# Mutating a nanobody against an Enterococcus PemK/MazF family toxin

Target, a PemK/MazF family toxin from an Enterococcus type II toxin-antitoxin system: MMMNKNDIFIGYLPFSNQLNTGKIRPVLLIAKENELVHVFKITSQYESKSKHIKKQYYQIQNWEEAGLKKKSWIDIGAAKTIDLNQLKIKKIGQLSINDQEHLALFIKAFYGAK

Starting binder, a nanobody of 116 residues: QVQLVESGGGLVRTGGSLRLSCAASGSTISLDLLKWYRQAPGLQREWIATILPGEMTYYASSVEGRFTGSRENEETVYLYLNNLEPEDTAVYYCEVPDDDGENSYWGQGTQVTVSS

Structure prediction before any mutation:
Amino acid sequence: MMMNKNDIFIGYLPFSNQLNTGKIRPVLLIAKENELVHVFKITSQYESKSKHIKKQYYQIQNWEEAGLKKKSWIDIGAAKTIDLNQLKIKKIGQLSINDQEHLALFIKAFYGAK
Amino acid sequence: QVQLVESGGGLVRTGGSLRLSCAASGSTISLDLLKWYRQAPGLQREWIATILPGEMTYYASSVEGRFTGSRENEETVYLYLNNLEPEDTAVYYCEVPDDDGENSYWGQGTQVTVSS
Repeated sequence: MMMNKNDIFIGYLPFSNQLNTGKIRPVLLIAKENELVHVFKITSQYESKSKHIKKQYYQIQNWEEAGLKKKSWIDIGAAKTIDLNQLKIKKIGQLSINDQEHLALFIKAFYGAK
Repeated sequence: QVQLVESGGGLVRTGGSLRLSCAASGSTISLDLLKWYRQAPGLQREWIATILPGEMTYYASSVEGRFTGSRENEETVYLYLNNLEPEDTAVYYCEVPDDDGENSYWGQGTQVTVSS
């Protein structure tokens, strides 16, 4: 399967601090090096997050076009690595061009504007 | 238990260079999102760099062009400090968020001292 930056996948992501626990969730591919893919988590659970966490959540404008089933956010404050030798993921879509551009600005504003 | 460990600090002359590193002592935490901070005596802690995969690296204006973040393996993140000035004297810290980003892991710091 061809995997490109800004593709959206779904798969099982283990929680890093708990044995035998995890969640099936969508993720955004940000980089791939051999069999390692680096991702941001995608979530639909925004309203329950603290004010601090909400600041790192980018709201996807064209989520339906991207293959998501409901209003969703990209958490740019939590990056993870998926080893394709250990975990299977399935492509469900790609961010729209508009969201790719806005996400890049959002990331730069969050991390670069100091 | 996860701990971050910074290393590579030391004493250098103005114009010198150092390579800082940050590594995790546990095996379960991702270093994919890592921030560098520094704190000079009597000052507030200052964000200086954020290092993400895919060449998404961001720097404070005070260090841009002189400091470079690098990932050379999955276990260690580096910060190259070049053209150091006395104003760069500080304790340098790395910080990594936990799984949901509500909390962070911090290192104990590594001292950088730049003499004239």

The site spans a strand surface that includes target Ile30, His38 and Phe40, a loop around Gly77 to Ala79, and a helix bearing Ile107, Lys108 and Tyr111. The nanobody's CDR1 meets the loop, CDR2 covers the strands and helix, and an acidic CDR3 reaches toward target Lys41, Ile53 and Lys80.

Every structure and outcome here is computed, with no experimental confirmation. Each step mutates the best design so far, called the template, and is compared with it. Numbering is sequential and follows no antibody scheme.

## Step 1: D32S, L33F and Y59S

Together, D32S, L33F and Y59S are a large predicted loss for binding. In the template's CDR1, Asp32 hydrogen-bonds to target His38 and Thr81, and Leu33 rests on target Gly77. Binder Tyr59, in CDR2, has no steady contact. Serine shortens one CDR1 side chain and phenylalanine enlarges its neighbour, but the mutant cannot be placed reliably and no single mutation can be blamed. The template stays.

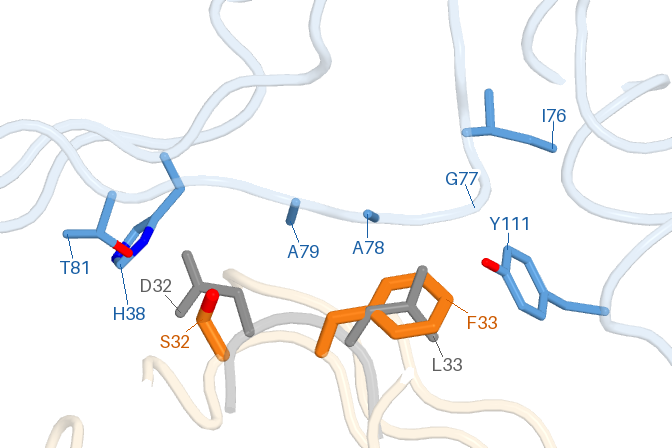
L33F and D32S near target His38, Gly77 and Thr81, with old side chains gray, new ones orange and target residues blue. Only one of the repeated predictions is pictured each time, with dashes for its possible hydrogen bonds; a bond that most other predictions lack is treated as absent in the text.

## Step 2: G54A

For binding to the target, G54A is predicted to be harmful. Gly54 in CDR2 grazes target Ile30 and Ala31, while alanine grazes only Ala31. Binder Pro53 loses its packing on Ile30, and Asp32 lets go of target His38 while gaining contact with Lys80. The added methyl group may disturb a loop shape that glycine permits, and the mutation is dropped.

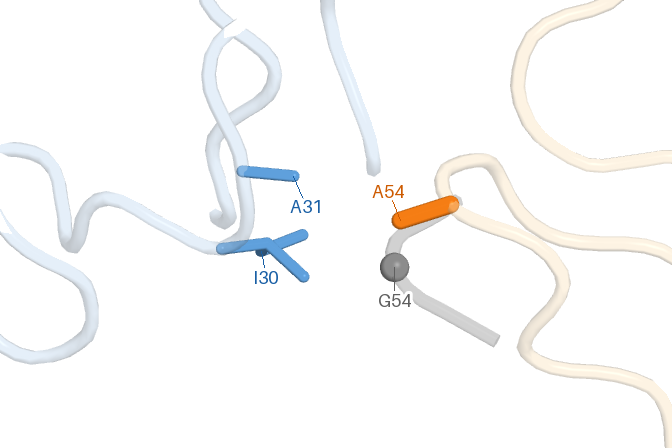
G54A beside target Ile30 and Ala31.

## Step 3: D32F

With D32F introduced, the predicted affinity falls. Phenylalanine cannot make the aspartate's hydrogen bonds to target His38 and Thr81, and its ring may be too bulky for the space beside Ala79. No dependable binding pose emerges to separate these explanations, and the template is unchanged.

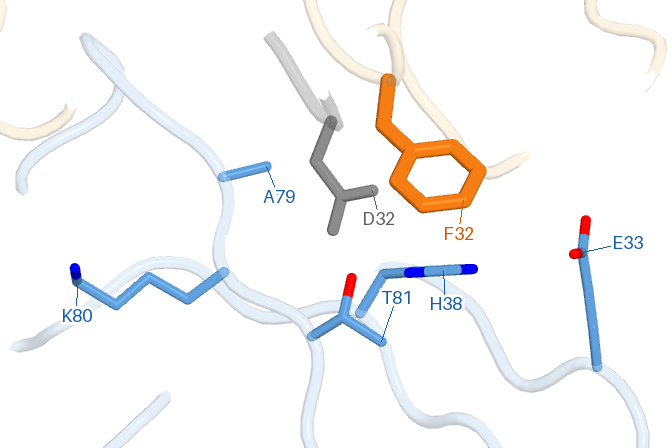
D32F among target His38, Ala79, Lys80 and Thr81.

## Step 4: G101D

Applied to this binder, G101D is predicted to be highly detrimental. Gly101 in CDR3 only brushes target His52, Ile53 and Gln56, and the mutant's placement is uncertain, so contacts do not explain the loss. Aspartate might restrict the backbone or crowd more negative charge between binder Asp99, Asp100 and Glu102. Glycine stays.

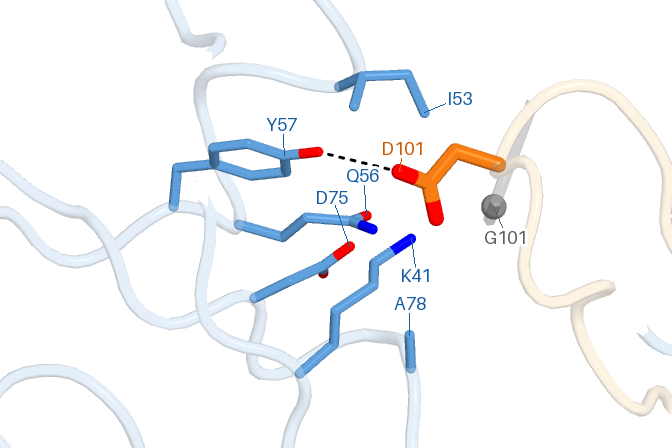
G101D near target Lys41, Ile53 and Gln56.

## Step 5: Y58K

Summed up briefly, the prediction for Y58K is much worse. Tyr58 in CDR2 lies against target Ile107, Lys108, Tyr111 and Gly112, at the end of the helix. Lysine replaces its broad ring with a flexible chain and brings a positive charge toward Lys108. The mutant finds no convincing pose, plausibly because the ring's packing is gone, and is discarded.

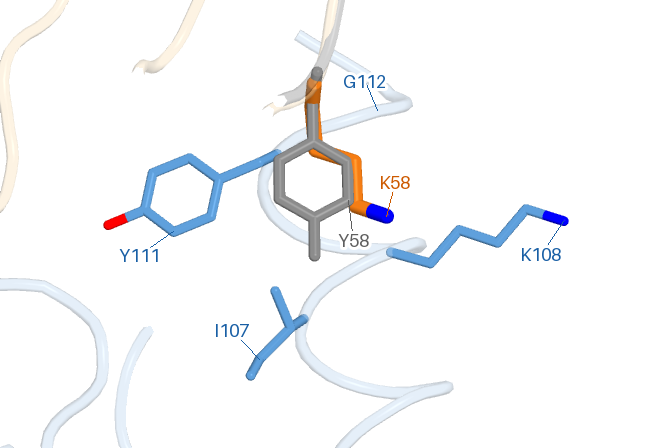
Y58K with target Ile107, Lys108, Tyr111 and Gly112.

## Step 6: L52M, P53L and Y59V

If L52M, P53L and Y59V go ahead, the template is expected to remain by far the better binder. Its Leu52 contacts target Phe40 and Tyr111, and Pro53 sits against target Ile30 and His38, whereas Tyr59 has no lasting partner. All the replacements in CDR2 are hydrophobic, yet no reliable complex results. Shape may therefore matter as well as hydrophobicity, although the individual effects cannot be separated.

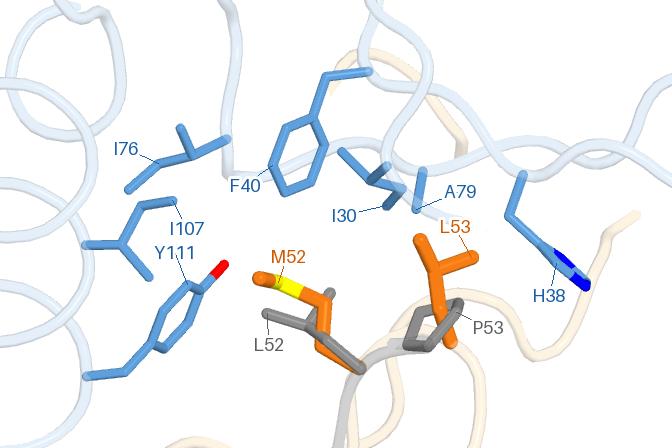
P53L and L52M, laid onto the template's pose, near target Ile30, His38, Phe40 and Tyr111.

## Step 7: T28N, L52R and D99G

The combination of T28N, L52R and D99G is a large loss for modelled binding. Thr28 in CDR1 only skims target Ser16. L52R puts a charge where leucine meets the rings of target Phe40 and Tyr111, and D99G removes CDR3's salt bridge to target Lys80. Either could be costly, but the mutant has no trustworthy pose and the cause remains open. None is kept.

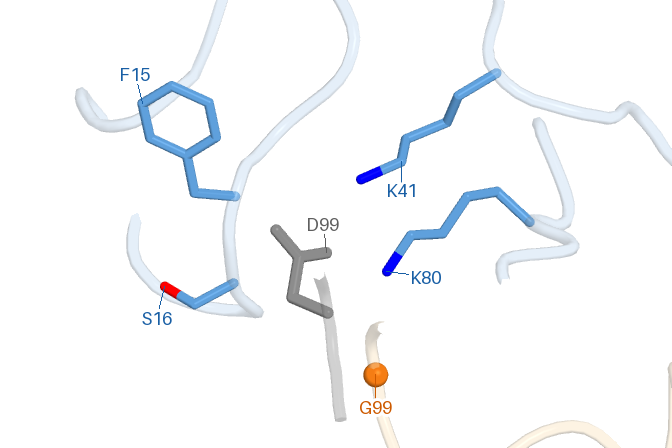
D99G near target Phe15, Ser16, Lys41 and Lys80.

## Step 8: S30H

For binding to the target, S30H is predicted to be beneficial. Ser30 in CDR1 hardly reaches target Ala79 and Thr81, whereas the larger histidine packs against Thr81. Elsewhere, binder Arg71 gains a salt bridge to target Glu33, and binder Asp32 shifts its packing from His38 to Lys80. The benefit may come from both the added reach and these adjustments. S30H enters the template.

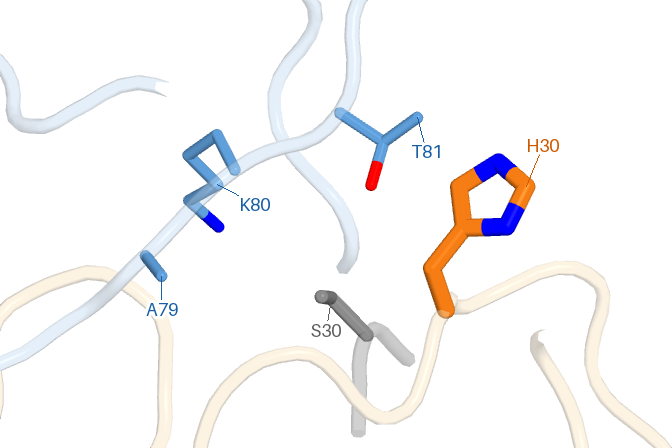
S30H beside target Ala79, Lys80 and Thr81.

## Step 9: G54P

With G54P introduced, the computed affinity falls. Proline presses on target Ala31 and Glu33, where glycine made only glancing contact with the strand. However, binder Asp32 loses its hydrogen bond to His38, and binder Lys35 and Trp47 come away from target Tyr111 and Ala113, respectively. Stiffening CDR2 seems to buy local packing at the expense of the wider fit, so Gly54 stays.

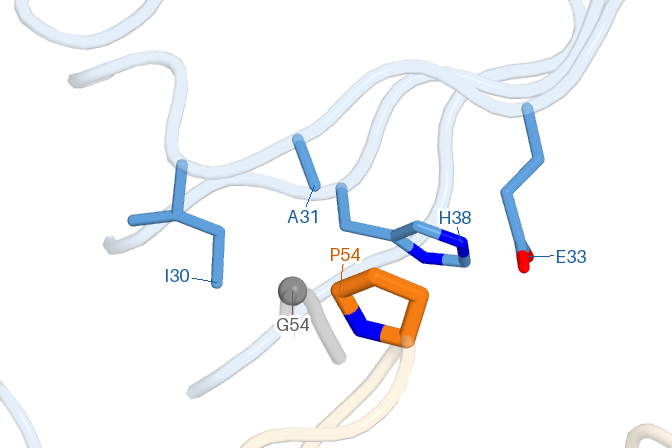
G54P with target Ile30, Ala31, Glu33 and His38.

## Step 10: P53Y

Applied to the template, P53Y is predicted to be strongly detrimental to binding. Proline's compact ring fits against target Ile30 and His38 while constraining the CDR2 backbone. Tyrosine is much larger and lifts that constraint, either of which could explain why the mutant has no well-defined pose. Proline is retained.

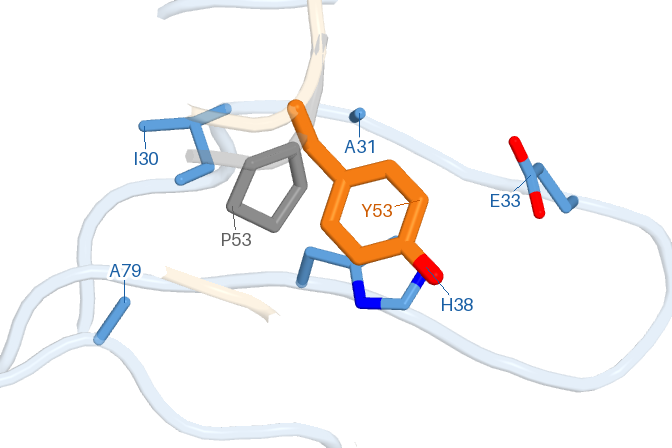
P53Y near target Ile30, Glu33 and His38.

## Step 11: D100E

In a word, the prediction for D100E is neutral. Asp100 in CDR3 lightly touches target Lys41, Ile53 and Gln56, and glutamate merely brushes Ile53. Lengthening the side chain while keeping its charge appears to matter little at this loosely engaged position. The template keeps aspartate.

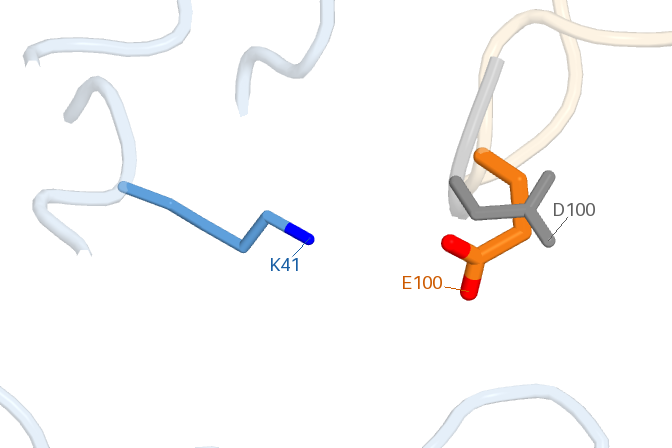
D100E near target Lys41.

## Step 12: D32A

If D32A goes ahead, the template is predicted to be outperformed. Alanine gives up the hydrogen bonds to target His38 and Thr81 but still packs against Ala79 and Lys80. Binder Lys35 also loses contact with target Tyr111, so contacts alone do not explain the gain.

One possibility is that stripping water from the aspartate costs more than its hydrogen bonds repay. Phenylalanine also removed the charge but fared worse, which suggests that small size matters too. D32A joins S30H in the template.

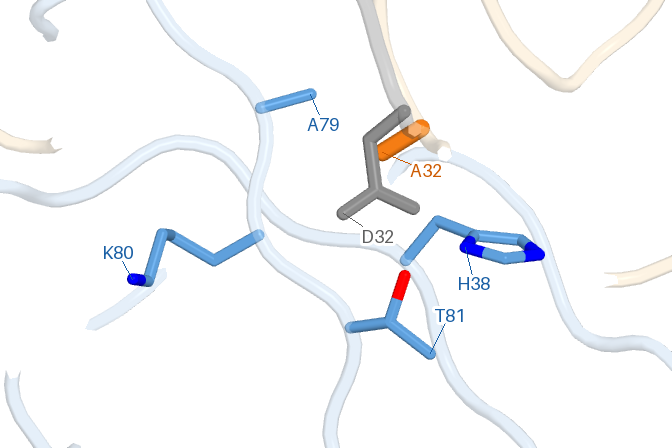
D32A among target His38, Ala79, Lys80 and Thr81.

## Step 13: G54P

On the updated template, G54P is a predicted loss for binding. Proline turns a light touch on target Ala31 into packing, but binder Met56 loses target Ile30, Tyr58 loses Gly112, and Trp47 trades Ala113 for Lys114. As with the earlier substitutions here, the disturbance spreads, supporting the idea that this loop needs glycine's freedom. The mutation is set aside.

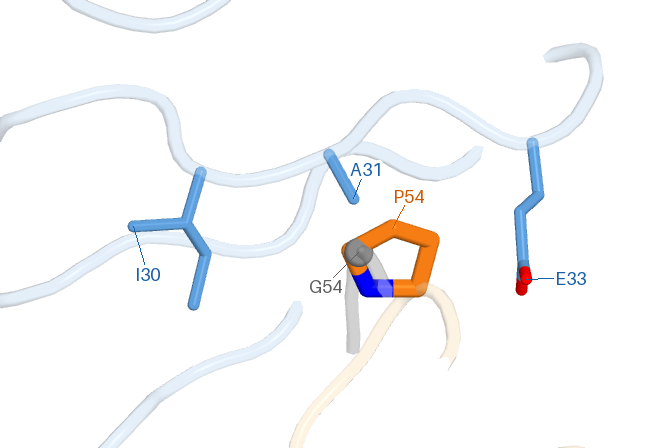
G54P beside target Ile30, Ala31 and Glu33.

## Step 14: Y58E

For binding to the target, Y58E is computed to be very harmful. Glutamate forms a salt bridge with target Lys108 and still touches Tyr111 and Gly112, but loses tyrosine's packing on Ile107. Binder Lys35 regains Tyr111, while Trp47 loses Ala113. Both a positive and a negative replacement have now fared badly, suggesting that the ring's nonpolar surface is worth more than a charge pair. Tyr58 stays.

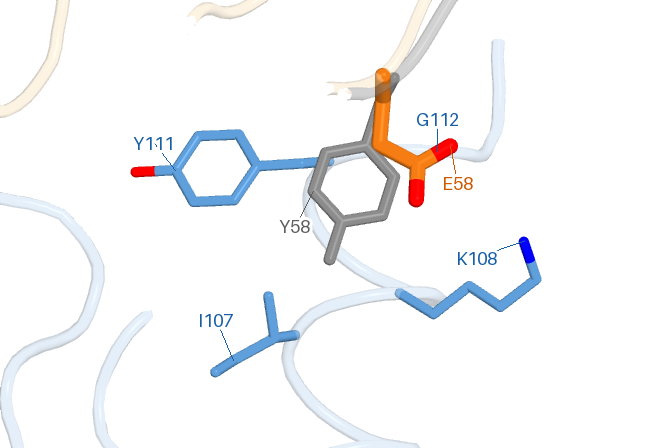
Y58E with target Ile107, Lys108, Tyr111 and Gly112.

## Step 15: A32D, L33F and P53Q

With A32D, L33F and P53Q introduced, the predicted affinity falls sharply. A32D undoes a favorable change beside target Ala79 and Lys80. L33F enlarges a side chain that now rests on target Tyr111, and P53Q puts a flexible polar residue where proline meets Ile30 and His38. Any of these could contribute, and the mutant's pose is too uncertain to tell. The template stands.

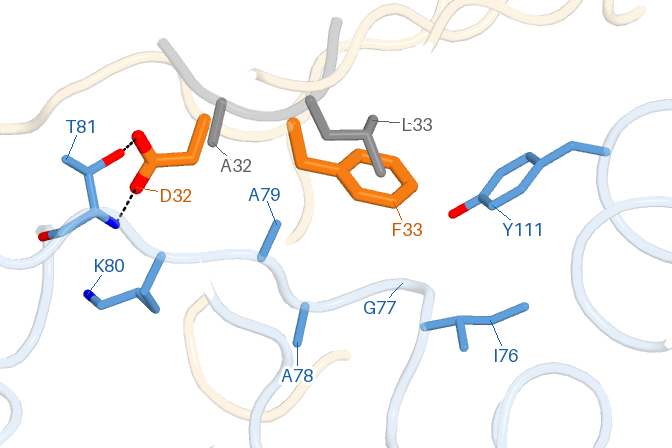
L33F and A32D near target Gly77, Ala79, Lys80 and Tyr111.

## Step 16: D100S

Applied to this binder, D100S is predicted to be neutral. Of aspartate's faint contacts with target Lys41, Ile53 and Gln56, serine keeps only Ile53. Taken with D100E, this suggests that neither length nor charge matters much here. The mutation is not carried forward.

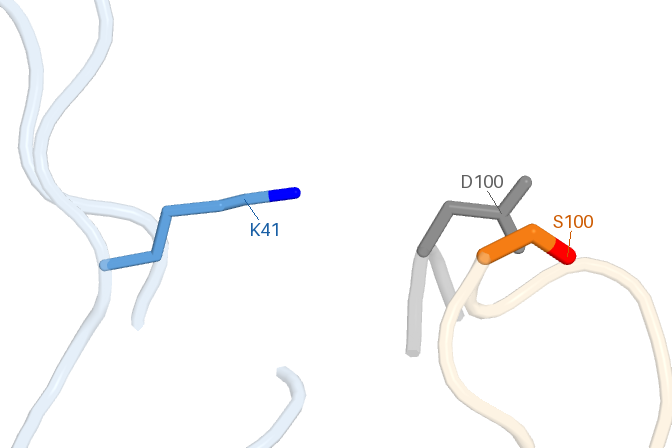
D100S near target Lys41.

## Step 17: H30S, L33I and T57R

Taking H30S, L33I and T57R together, the prediction in a word is better. Where Leu33 contacts target Tyr111, isoleucine, which branches closer to the backbone, also lies against Gly77, Ala78 and Ala79. The restored Ser30 gives up histidine's packing on Thr81 and only grazes Ala79. Position 57 in CDR2 has no steady target contact before or after.

Elsewhere, binder Thr50 gains a hydrogen bond to the backbone of target Tyr111, Lys35 packs against that same tyrosine, and Trp47 reaches Gly112. In exchange, binder Ala32 loses Ala79, Leu52 loses Phe40, and Asp99 loses a hydrogen bond to the Ser16 backbone. Isoleucine's fit is a plausible source of the gain, but no variant isolates it. All three mutations are kept.

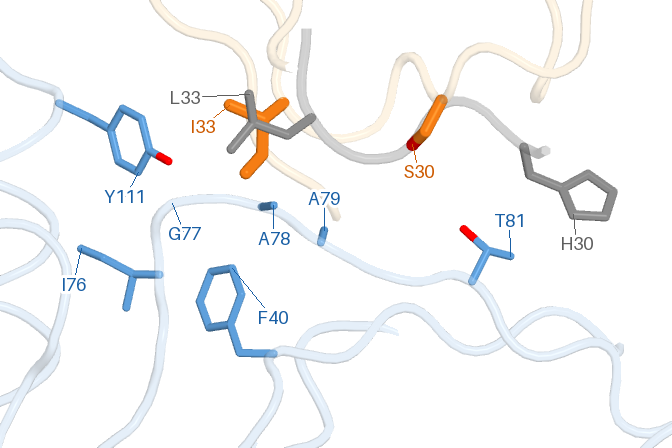
L33I and H30S with target Gly77, Ala78, Ala79, Thr81 and Tyr111.

## The resulting design

The best design overall comes from step 17: QVQLVESGGGLVRTGGSLRLSCAASGSTISLAILKWYRQAPGLQREWIATILPGEMRYYASSVEGRFTGSRENEETVYLYLNNLEPEDTAVYYCEVPDDDGENSYWGQGTQVTVSS

It differs from the start by D32A, L33I and T57R, since position 30 has returned to serine. Its predicted binding is far better than the starting nanobody's, and its interface is modelled with confidence.

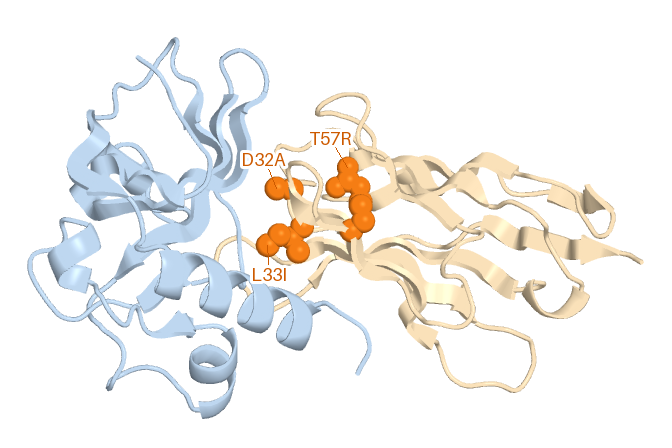
The final complex, with the target pale blue, the binder pale orange and the side chains that differ from the start as orange spheres.

## What this target wants from a binder

The predictions favor close, largely nonpolar packing around target Tyr111, supplied by binder Ile33, Lys35, Thr50, Leu52 and Tyr58. Binder Trp47 and Met56 extend that patch to target Ala113 and Ile107. The clearest preferences lie in CDR2: an aromatic ring at 58, compact proline at 53 against target Ile30 and His38, and glycine at 54.

In CDR1, they favor small, nonpolar alanine at 32. Isoleucine at 33 appears to suit the target loop, although it and Arg57 are supported only in combination. In CDR3, position 100 tolerates glutamate or serine, while 101 does much better as glycine than as aspartate.

The predictions argue against charge at binder position 58, bulky rings at 32 or 53, and alanine or proline at 54. They also discourage judging a mutation by its new contacts alone, since an added salt bridge or closer local packing can accompany a poorer interface overall.